Interviewer: The target is a Knr4/Smi1-like domain-containing protein from Bacteroidota: MKNIDKNAAPSSEEIEIFLKQVDFILPDGFISFFKETNGADISTDENYILLWALTDMMDMNKDYKVQDYAPEFFIFGSDGGNTALAIEKITGDIYEMPFIGMSNDAAIFKNNSFKEFIEDI

The starting antibody Fv, with its heavy (H:) and light (L:) chains each numbered sequentially, is: VH: EVQLVQSGAEVKKPGASVKVSCKASGYTFTSYFIHWVRQAPGQGLEWIGGINIKNGVPFYRRKFQGRVTMTADTSTSTVYMELSSLRSEDTAVYYCARGSGDRKVYFDYWGQGTLVTVSS VL: DVQVTQSPSSLSASVGDRVTITCRSSQSLLIEGIHNFLSWYLHKPGKAPQLLIYEASKRASGVPDRFSGSGSGTDFTLTISSLQPEDFATYYCQQYLVNPLTFGQGTKVEIK

Folding the sequences together gives this model.
């Protein structure tokens, strides 16, 4: 059973700030999801996924120094533990990667579609 | 004056690689993306990918992933696109273009184009 | 992928004619409170493409007043109010909201 606890939609100002700060081309389905839901908790019997609000994403990428450790990736959520959810900038594909020991090589492929990734949680 | 000047035409055999250069001038090179767009004979424009000049991270259309490499040399203000494992259908004019706007994803200045011909 | 489809594929016109080209996107290109993520280009054989319109309706620097863009969401129009000899070319729309960046198939404007 999947439970999705959705945040309210972001303001257009929050979206505009995010879009100006992102340094790659976002995959299909990403902005259409987050413009309606500024982050979400997704839980199943076996899994927990936290999708961050747009402004929290920028802070997390800065705070974890993702540009320094895994510059090919952008993190947008977590499993509530040591696993970040990431977009590979090169392809737009969805990966998992560790917060501790973060590197391009530590990333594990999950899905080639953001929409399918969300549906398959 | 913004200019993008590309290397000259290339003739290649199937299976070879080609490396096209694009030299930028007249603007702050690291403040924009550079993209590559091609046009095969009788076809429309096709986006290949681009590169964030500031951090050197490329992004590719999926069909080219694994065959294309984009790099930038900030000391010479030059971007390179290398396409490997060439096929006859890769015959096209290849353009570099400067990505403009807040997102750097529409193309306000273009290079003159480089014809790449892949034939036996 | 977001597909953008142009209509017509080609047209014949005379100097002085009003020309209208449409572009339809498979998804909305509008973010409310910001703008539409659509551009238009002109392309002549043997020359580089030239940016005409960005944000669906803003003319690029140096583009004559006879070119205008309109539309929002999924439906967009490029209008040439009075066609000039230098306007016989192929026109492309491009979406730039999501990866991959995609172009319409083109509309060839030919002399009648």
């Amino acid at each position: 059973m999947k439970n999705i606890d959705k945040n309210a939609a972001p303001s257009s100002e929050e979206i505009e700030i995010f879009l100006k700060q992102v340094d790659f081309i976002l995959p299909d389905g990403f902005i259409s999801f987050f413009k309606e839901t500024n982050g979400a908790d997704i839980s199943t019997d076996e899994n927990y996924i936290l999708l961050w609000a747009l402004t929290d994403m920028m802070d997390m990428n800065k705070d974890y120094k993702v540009q320094d450790y895994a510059p090919e990736f952008f993190i947008f959520g977590s499993d509530g533990g040591n696993t970040a959810l990431a977009i590979e900038k090169i392809t737009g594909d969805i990966y998992e990667m560790p917060f501790i020991g973060m590197s391009n090589d530590a990333a594990i492929f999950k899905n080639n579609s953001f929409k399918e990734f969300i549906e398959d949680i | 004056e913004v200019q993008l000047v590309q290397s000259g035409a290339e003739v290649k055999k199937p299976g070879a690689s080609v490396k096209v250069s694009c030299k930028a001038s007249g603007y702050t090179f690291t403040s924009y993306f550079i993209h590559w767009v091609r046009q095969a004979p009788g076809q429309g424009l096709e986006w290949i990918g681009g590169i964030n000049i500031k951090n050197g991270v490329p992004f590719y259309r999926r069909k080219f992933q694994g065959r294309v490499t984009m790099t930038a040399d900030t000391s010479t203000s030059t971007v390179y696109m290398e396409l490997s494992s060439l096929r006859s259908e890769d015959t096209a004019v290849y353009y570099c273009a400067r990505g403009s706007g807040d997102r750097k994803v529409y193309f306000d200045y273009w290079g003159q184009g480089t014809l790449v011909t892949v034939s036996s | 992928d977001v597909q953008v489809t142009q209509s017509p594929s080609s047209l014949s016109a005379s100097v002085g004619d009003r020309v209208t080209i449409t572009c339809r996107s498979s998804q909305s290109l509008l973010i409310e409170g910001i703008h539409n993520f659509l551009s238009w280009y002109l392309h002549k054989p043997g020359k580089a493409p030239q940016l005409l319109i960005y944000e669906a309706s803003k003319r690029a620097s140096g583009v004559p007043d006879r070119f205008s863009g309109s539309g929002s969401g999924t439906d967009f129009t490029l209008t040439i109010s009075s066609l000039q000899p230098e306007d016989f070319a192929t026109y492309y729309c491009q979406q730039y909201l999501v990866n991959p960046l995609t172009f319409g198939q083109g509309t060839k404007v030919e002399i009648k």

Designer: Every structure and outcome here is a computed prediction, with no lab measurement behind it.

Interviewer: How would you describe the impact of L:N99L on binding?

Designer: Strongly negative, the prediction says. In the parent sequence, meaning the best design so far, L:N99 of CDR-L3 rests against target I25 and shares a backbone hydrogen bond with target L26. With leucine, the antibody has no reliable placement. Leucine has the same backbone groups, so asparagine's side chain may help shape the loop for that bond.

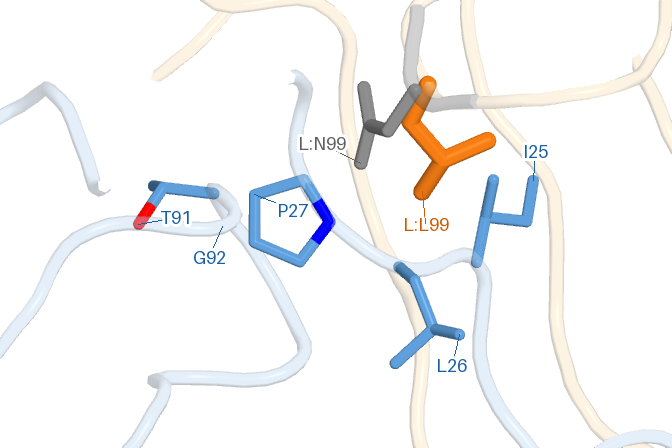
L:N99L is overlaid on the parent pose near target I25 and L26, with the old side chain gray, the new one orange and target residues blue. Dashes in these pictures mark polar contacts in a single prediction; the text counts only contacts that most of the models share.

Interviewer: What does H:N52R do to the strength of the complex?

Designer: It is predicted to weaken it greatly. H:N52, in CDR-H2, hydrogen-bonds to the backbone of target D23, and the candidate gives no trustworthy complex. Arginine might seem a natural partner for aspartate, but it is probably too long to replace a close contact with the backbone.

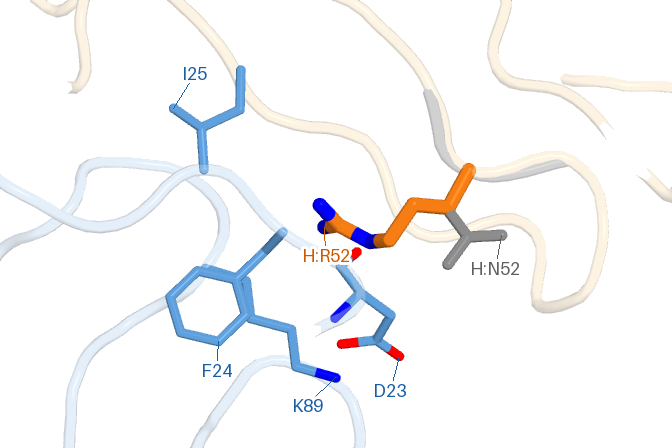
H:N52R is overlaid on the parent pose beside target D23, F24, I25 and K89.

Interviewer: Is the H:F33Y variant a weaker or stronger partner for the target?

Designer: Much weaker, as modelled. H:F33 of CDR-H1 lies against target D23. Tyrosine adds only a hydroxyl, yet the binding arrangement becomes uncertain. There may be no room for that group, or no partner to compensate for burying it.

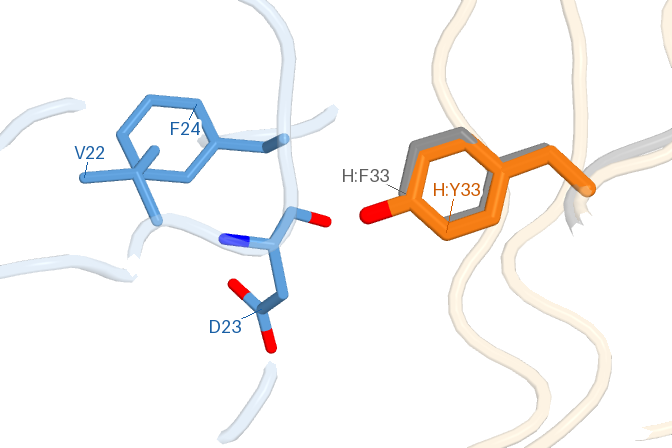
H:F33Y is superimposed on the parent pose with target V22, D23 and F24.

Interviewer: With L:L30P, does the binder become less sticky toward the target?

Designer: Yes, far less sticky by prediction, with no dependable pose. L:L30 in CDR-L1 only grazes target K35, so that contact hardly explains the loss. Proline restricts the backbone and may distort the loop that presents L:I31 and L:I34 to the target's helices.

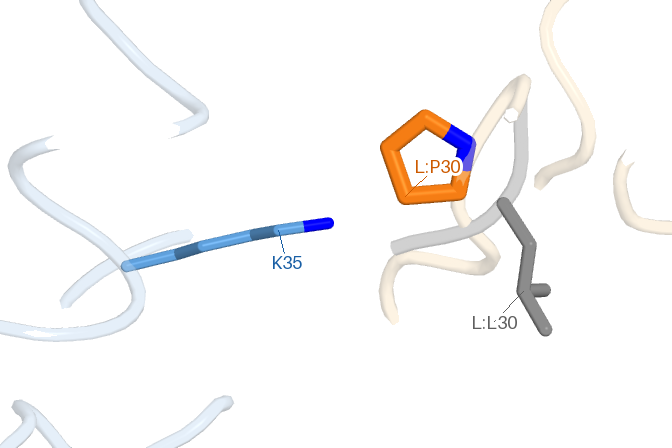
L:L30P is overlaid on the parent pose near target K35.

Interviewer: How does L:Q27H affect binding?

Designer: The expected effect is very negative. L:Q27, also in CDR-L1, hydrogen-bonds to target D28, while the histidine candidate finds no convincing fit. Histidine can form hydrogen bonds too, but its rigid ring may not reproduce glutamine's reach and angle.

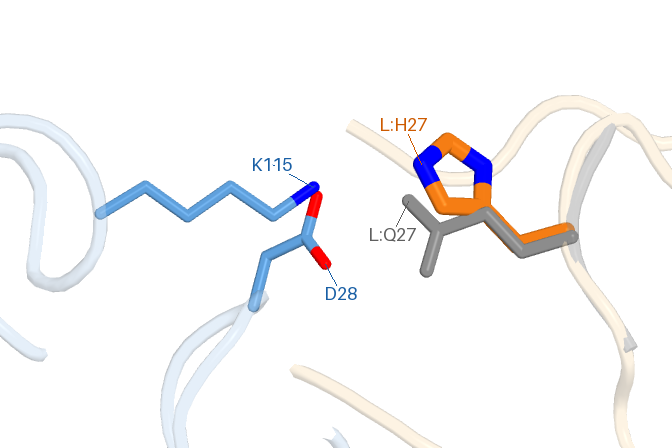
L:Q27H is superimposed on the parent pose with target D28 and K115.

Interviewer: What does H:V57I do to the strength of the complex?

Designer: It strengthens it in the prediction. Valine at this CDR-H2 position touches target K89, and isoleucine also reaches target P71 and E72. One extra carbon seems to let it span two target loops, although H:Q65 loses its contact with target T91. H:V57I joins the parent sequence.

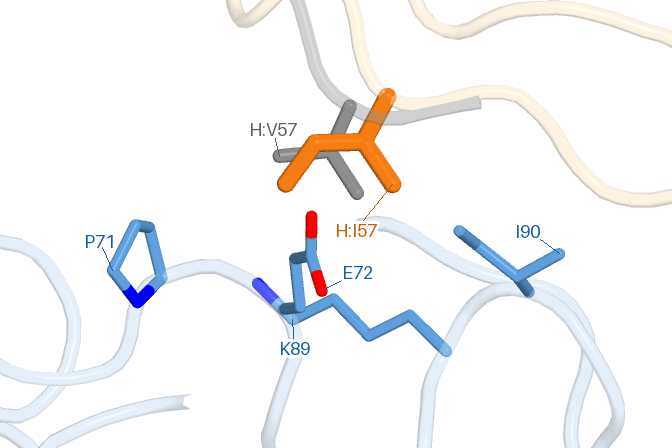
H:V57I is shown with target P71, E72, K89 and I90.

Interviewer: Does H:N52D make a weaker or stronger partner?

Designer: A far weaker one, as computed, and its position on the target is unresolved. Aspartate matches asparagine in size but cannot donate a side-chain hydrogen bond, which the backbone of target D23 may require. It would also put a negative charge beside that acidic residue.

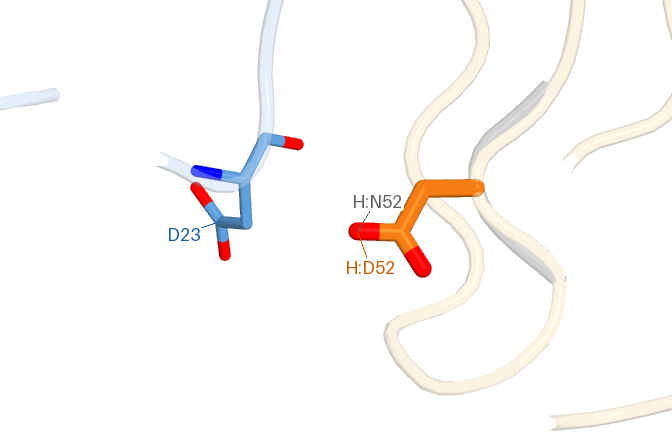
H:N52D is overlaid on the parent pose beside target D23.

Interviewer: Is the binder less sticky with L:N99Y?

Designer: Yes, it is predicted to be much less sticky. Asparagine's contacts with target I25 and L26 give way to an uncertain pose. Both leucine and tyrosine fare badly here, which suggests that the position needs a compact polar side chain.

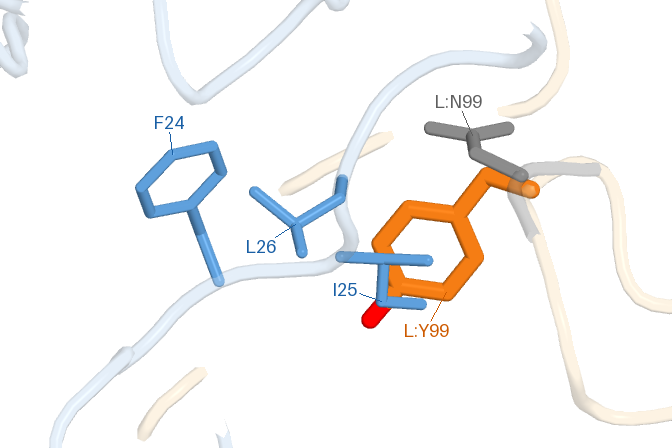
L:N99Y is superimposed on the parent pose with target F24, I25 and L26.

Interviewer: How would you describe the impact of H:R103S?

Designer: Strongly positive, according to the prediction. Arginine in CDR-H3 leans on target L19, a helix residue, whereas serine hydrogen-bonds to its backbone. L:F37 now meets target L19 as well. The shorter side chain plausibly allows a closer fit, and H:R103S is carried forward alongside H:V57I.

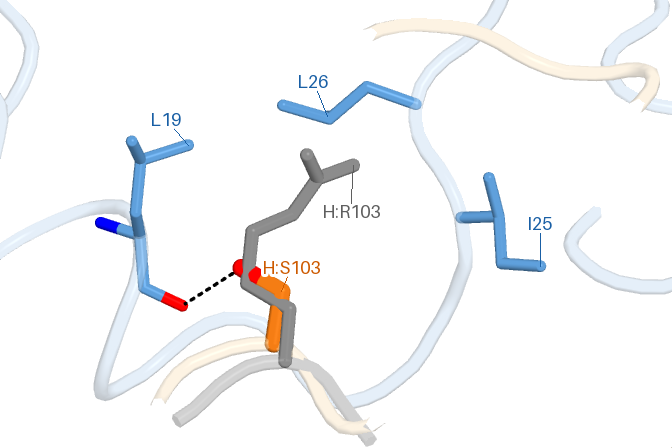
H:R103S is shown with target L19, I25 and L26.

Interviewer: What does L:I34L do to the strength of the complex?

Designer: Nothing notable is predicted. L:I34 in CDR-L1 sits against target I15 and E16, and leucine keeps both while adding target S12. Either hydrophobic side chain seems to cover this helix adequately. The parent sequence keeps isoleucine.

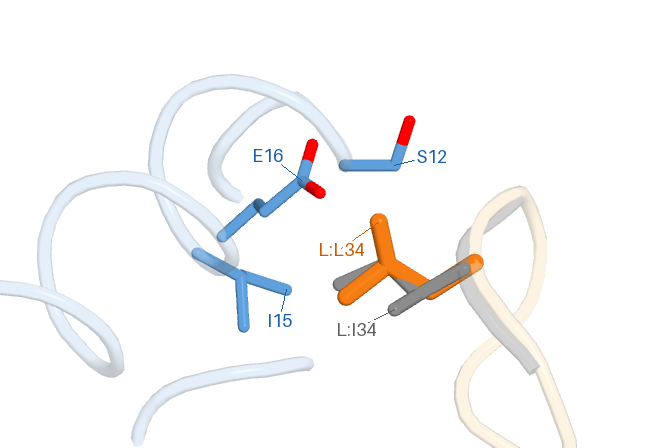
L:I34L is shown with target S12, I15 and E16.

Interviewer: On the current parent sequence, is H:N52R a weaker or stronger partner?

Designer: Again far weaker in the prediction. Asparagine's bond to the backbone of target D23 is present in the parent, and arginine again yields no credible pose. The gains elsewhere apparently cannot make up for disturbing this site.

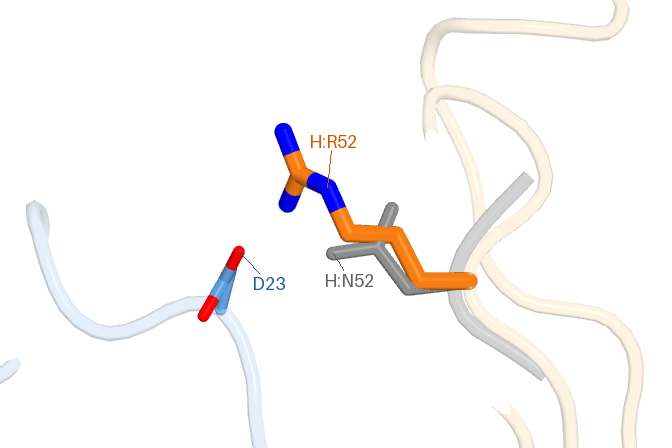
H:N52R is shown with target D23.

Interviewer: With L:I34T, does the binder become less sticky?

Designer: Yes, less sticky as modelled. Threonine touches target S12 and E16 but loses target I15. Elsewhere, H:R62 gains a hydrogen bond to the backbone of target T91, and H:D102 is no longer close to the like charge of target E16, yet the candidate still falls behind. Since leucine keeps target I15 and holds level, that hydrophobic contact is probably what matters.

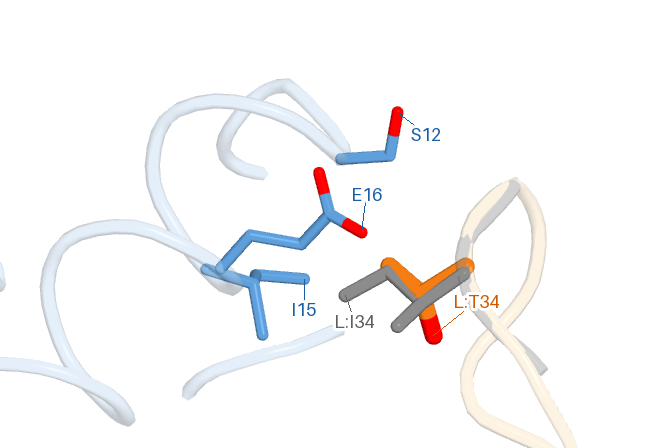
L:I34T is shown beside target S12, I15 and E16.

Interviewer: What is the impact of H:I57L on binding?

Designer: Negative, by prediction. Isoleucine contacts target P71, E72 and K89, while leucine retains only E72. The two are the same size, so shape is the likely cause. Branching next to the backbone, as in valine and isoleucine, may direct the side chain toward target K89, with isoleucine adding reach.

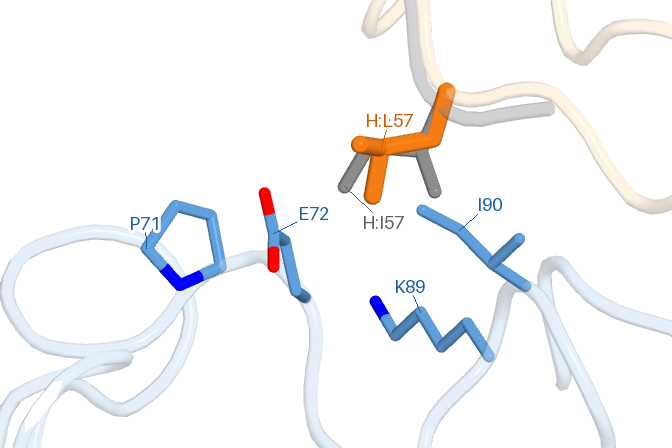
H:I57L is shown with target P71, E72, K89 and I90.

Interviewer: What does L:V98A do to the strength of the complex?

Designer: It is expected to strengthen it. Both valine and alanine at this CDR-L3 position rest on target D28, so the gains appear elsewhere: H:F33 reaches target F24, and the backbone of L:D1 hydrogen-bonds to target D28. Less bulk may let this target loop settle against both chains. L:V98A enters the parent sequence.

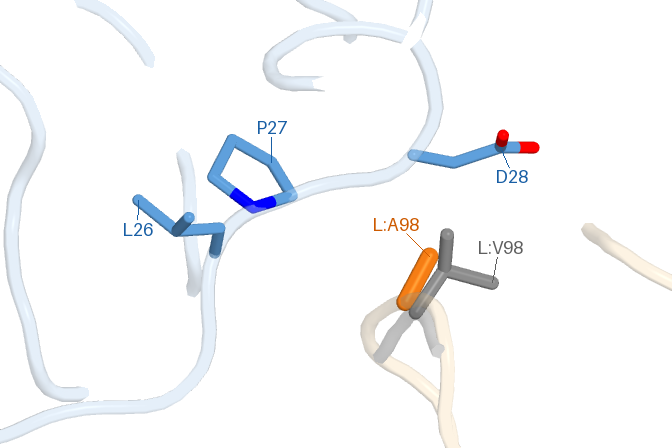
L:V98A is shown with target L26, P27 and D28.

Interviewer: Is the H:S103G variant a weaker or stronger partner?

Designer: Much weaker, the prediction suggests. Serine's hydrogen bond to the backbone of target L19 disappears, glycine makes no consistent contact, and H:F33 loses target F24. Smallness alone therefore seems insufficient to explain serine's advantage over arginine. The hydroxyl probably counts, and glycine may also loosen the loop. Serine stays.

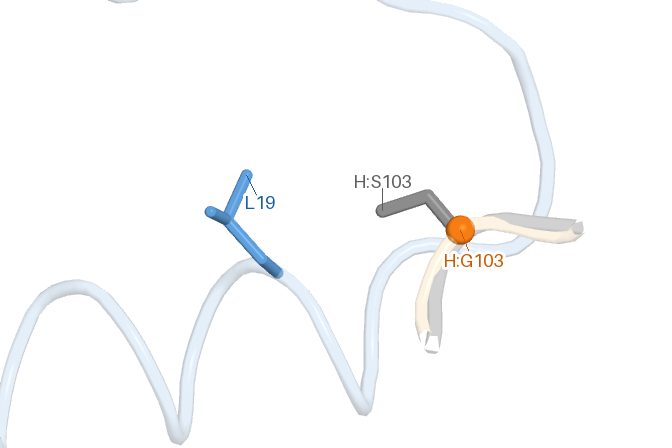
H:S103G is shown with target L19.

Interviewer: Which design comes out best overall?

Designer: The one combining H:V57I, H:R103S and L:V98A. It has a confidently modelled interface and is predicted to bind far better than the start. Its sequence is: VH: EVQLVQSGAEVKKPGASVKVSCKASGYTFTSYFIHWVRQAPGQGLEWIGGINIKNGIPFYRRKFQGRVTMTADTSTSTVYMELSSLRSEDTAVYYCARGSGDSKVYFDYWGQGTLVTVSS VL: DVQVTQSPSSLSASVGDRVTITCRSSQSLLIEGIHNFLSWYLHKPGKAPQLLIYEASKRASGVPDRFSGSGSGTDFTLTISSLQPEDFATYYCQQYLANPLTFGQGTKVEIK

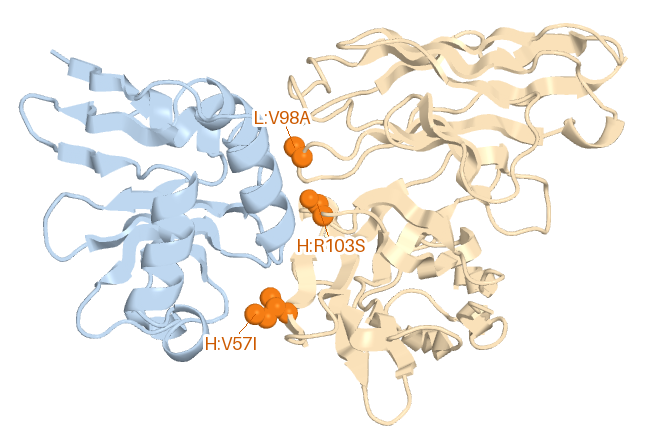
The whole final complex shows the target in pale blue and the binder in pale orange, with side chains that differ from the start as orange spheres.

Interviewer: What does this target want from a binder?

Designer: The predictions favor a close fit around the target loop from D23 to D28. Target I25 is surrounded by hydrophobic H:W47, H:F59, H:V105 and L:L101, although no candidate tests those. Along the same loop, the preferences are asparagine at H:52 and L:99, glutamine at L:27, phenylalanine at H:33 and a small alanine at L:98.

On the neighboring target helix, they favor serine at H:103 to bond with the backbone of L19, and isoleucine or leucine at L:34 to cover I15. Isoleucine at H:57 bridges target P71 and K89. Two untested framework contacts also contribute to the modelled interface: a backbone hydrogen bond between H:Y60 and target I90, and a salt bridge between H:R62 and target D93.

The predictions argue against charge at H:52, bulky replacements at L:99, proline at L:30, threonine at L:34 and glycine at H:103. Even mild-looking changes such as H:F33Y, L:Q27H and H:I57L reduce predicted binding, so the exact shape of a side chain appears to matter here along with its chemical class.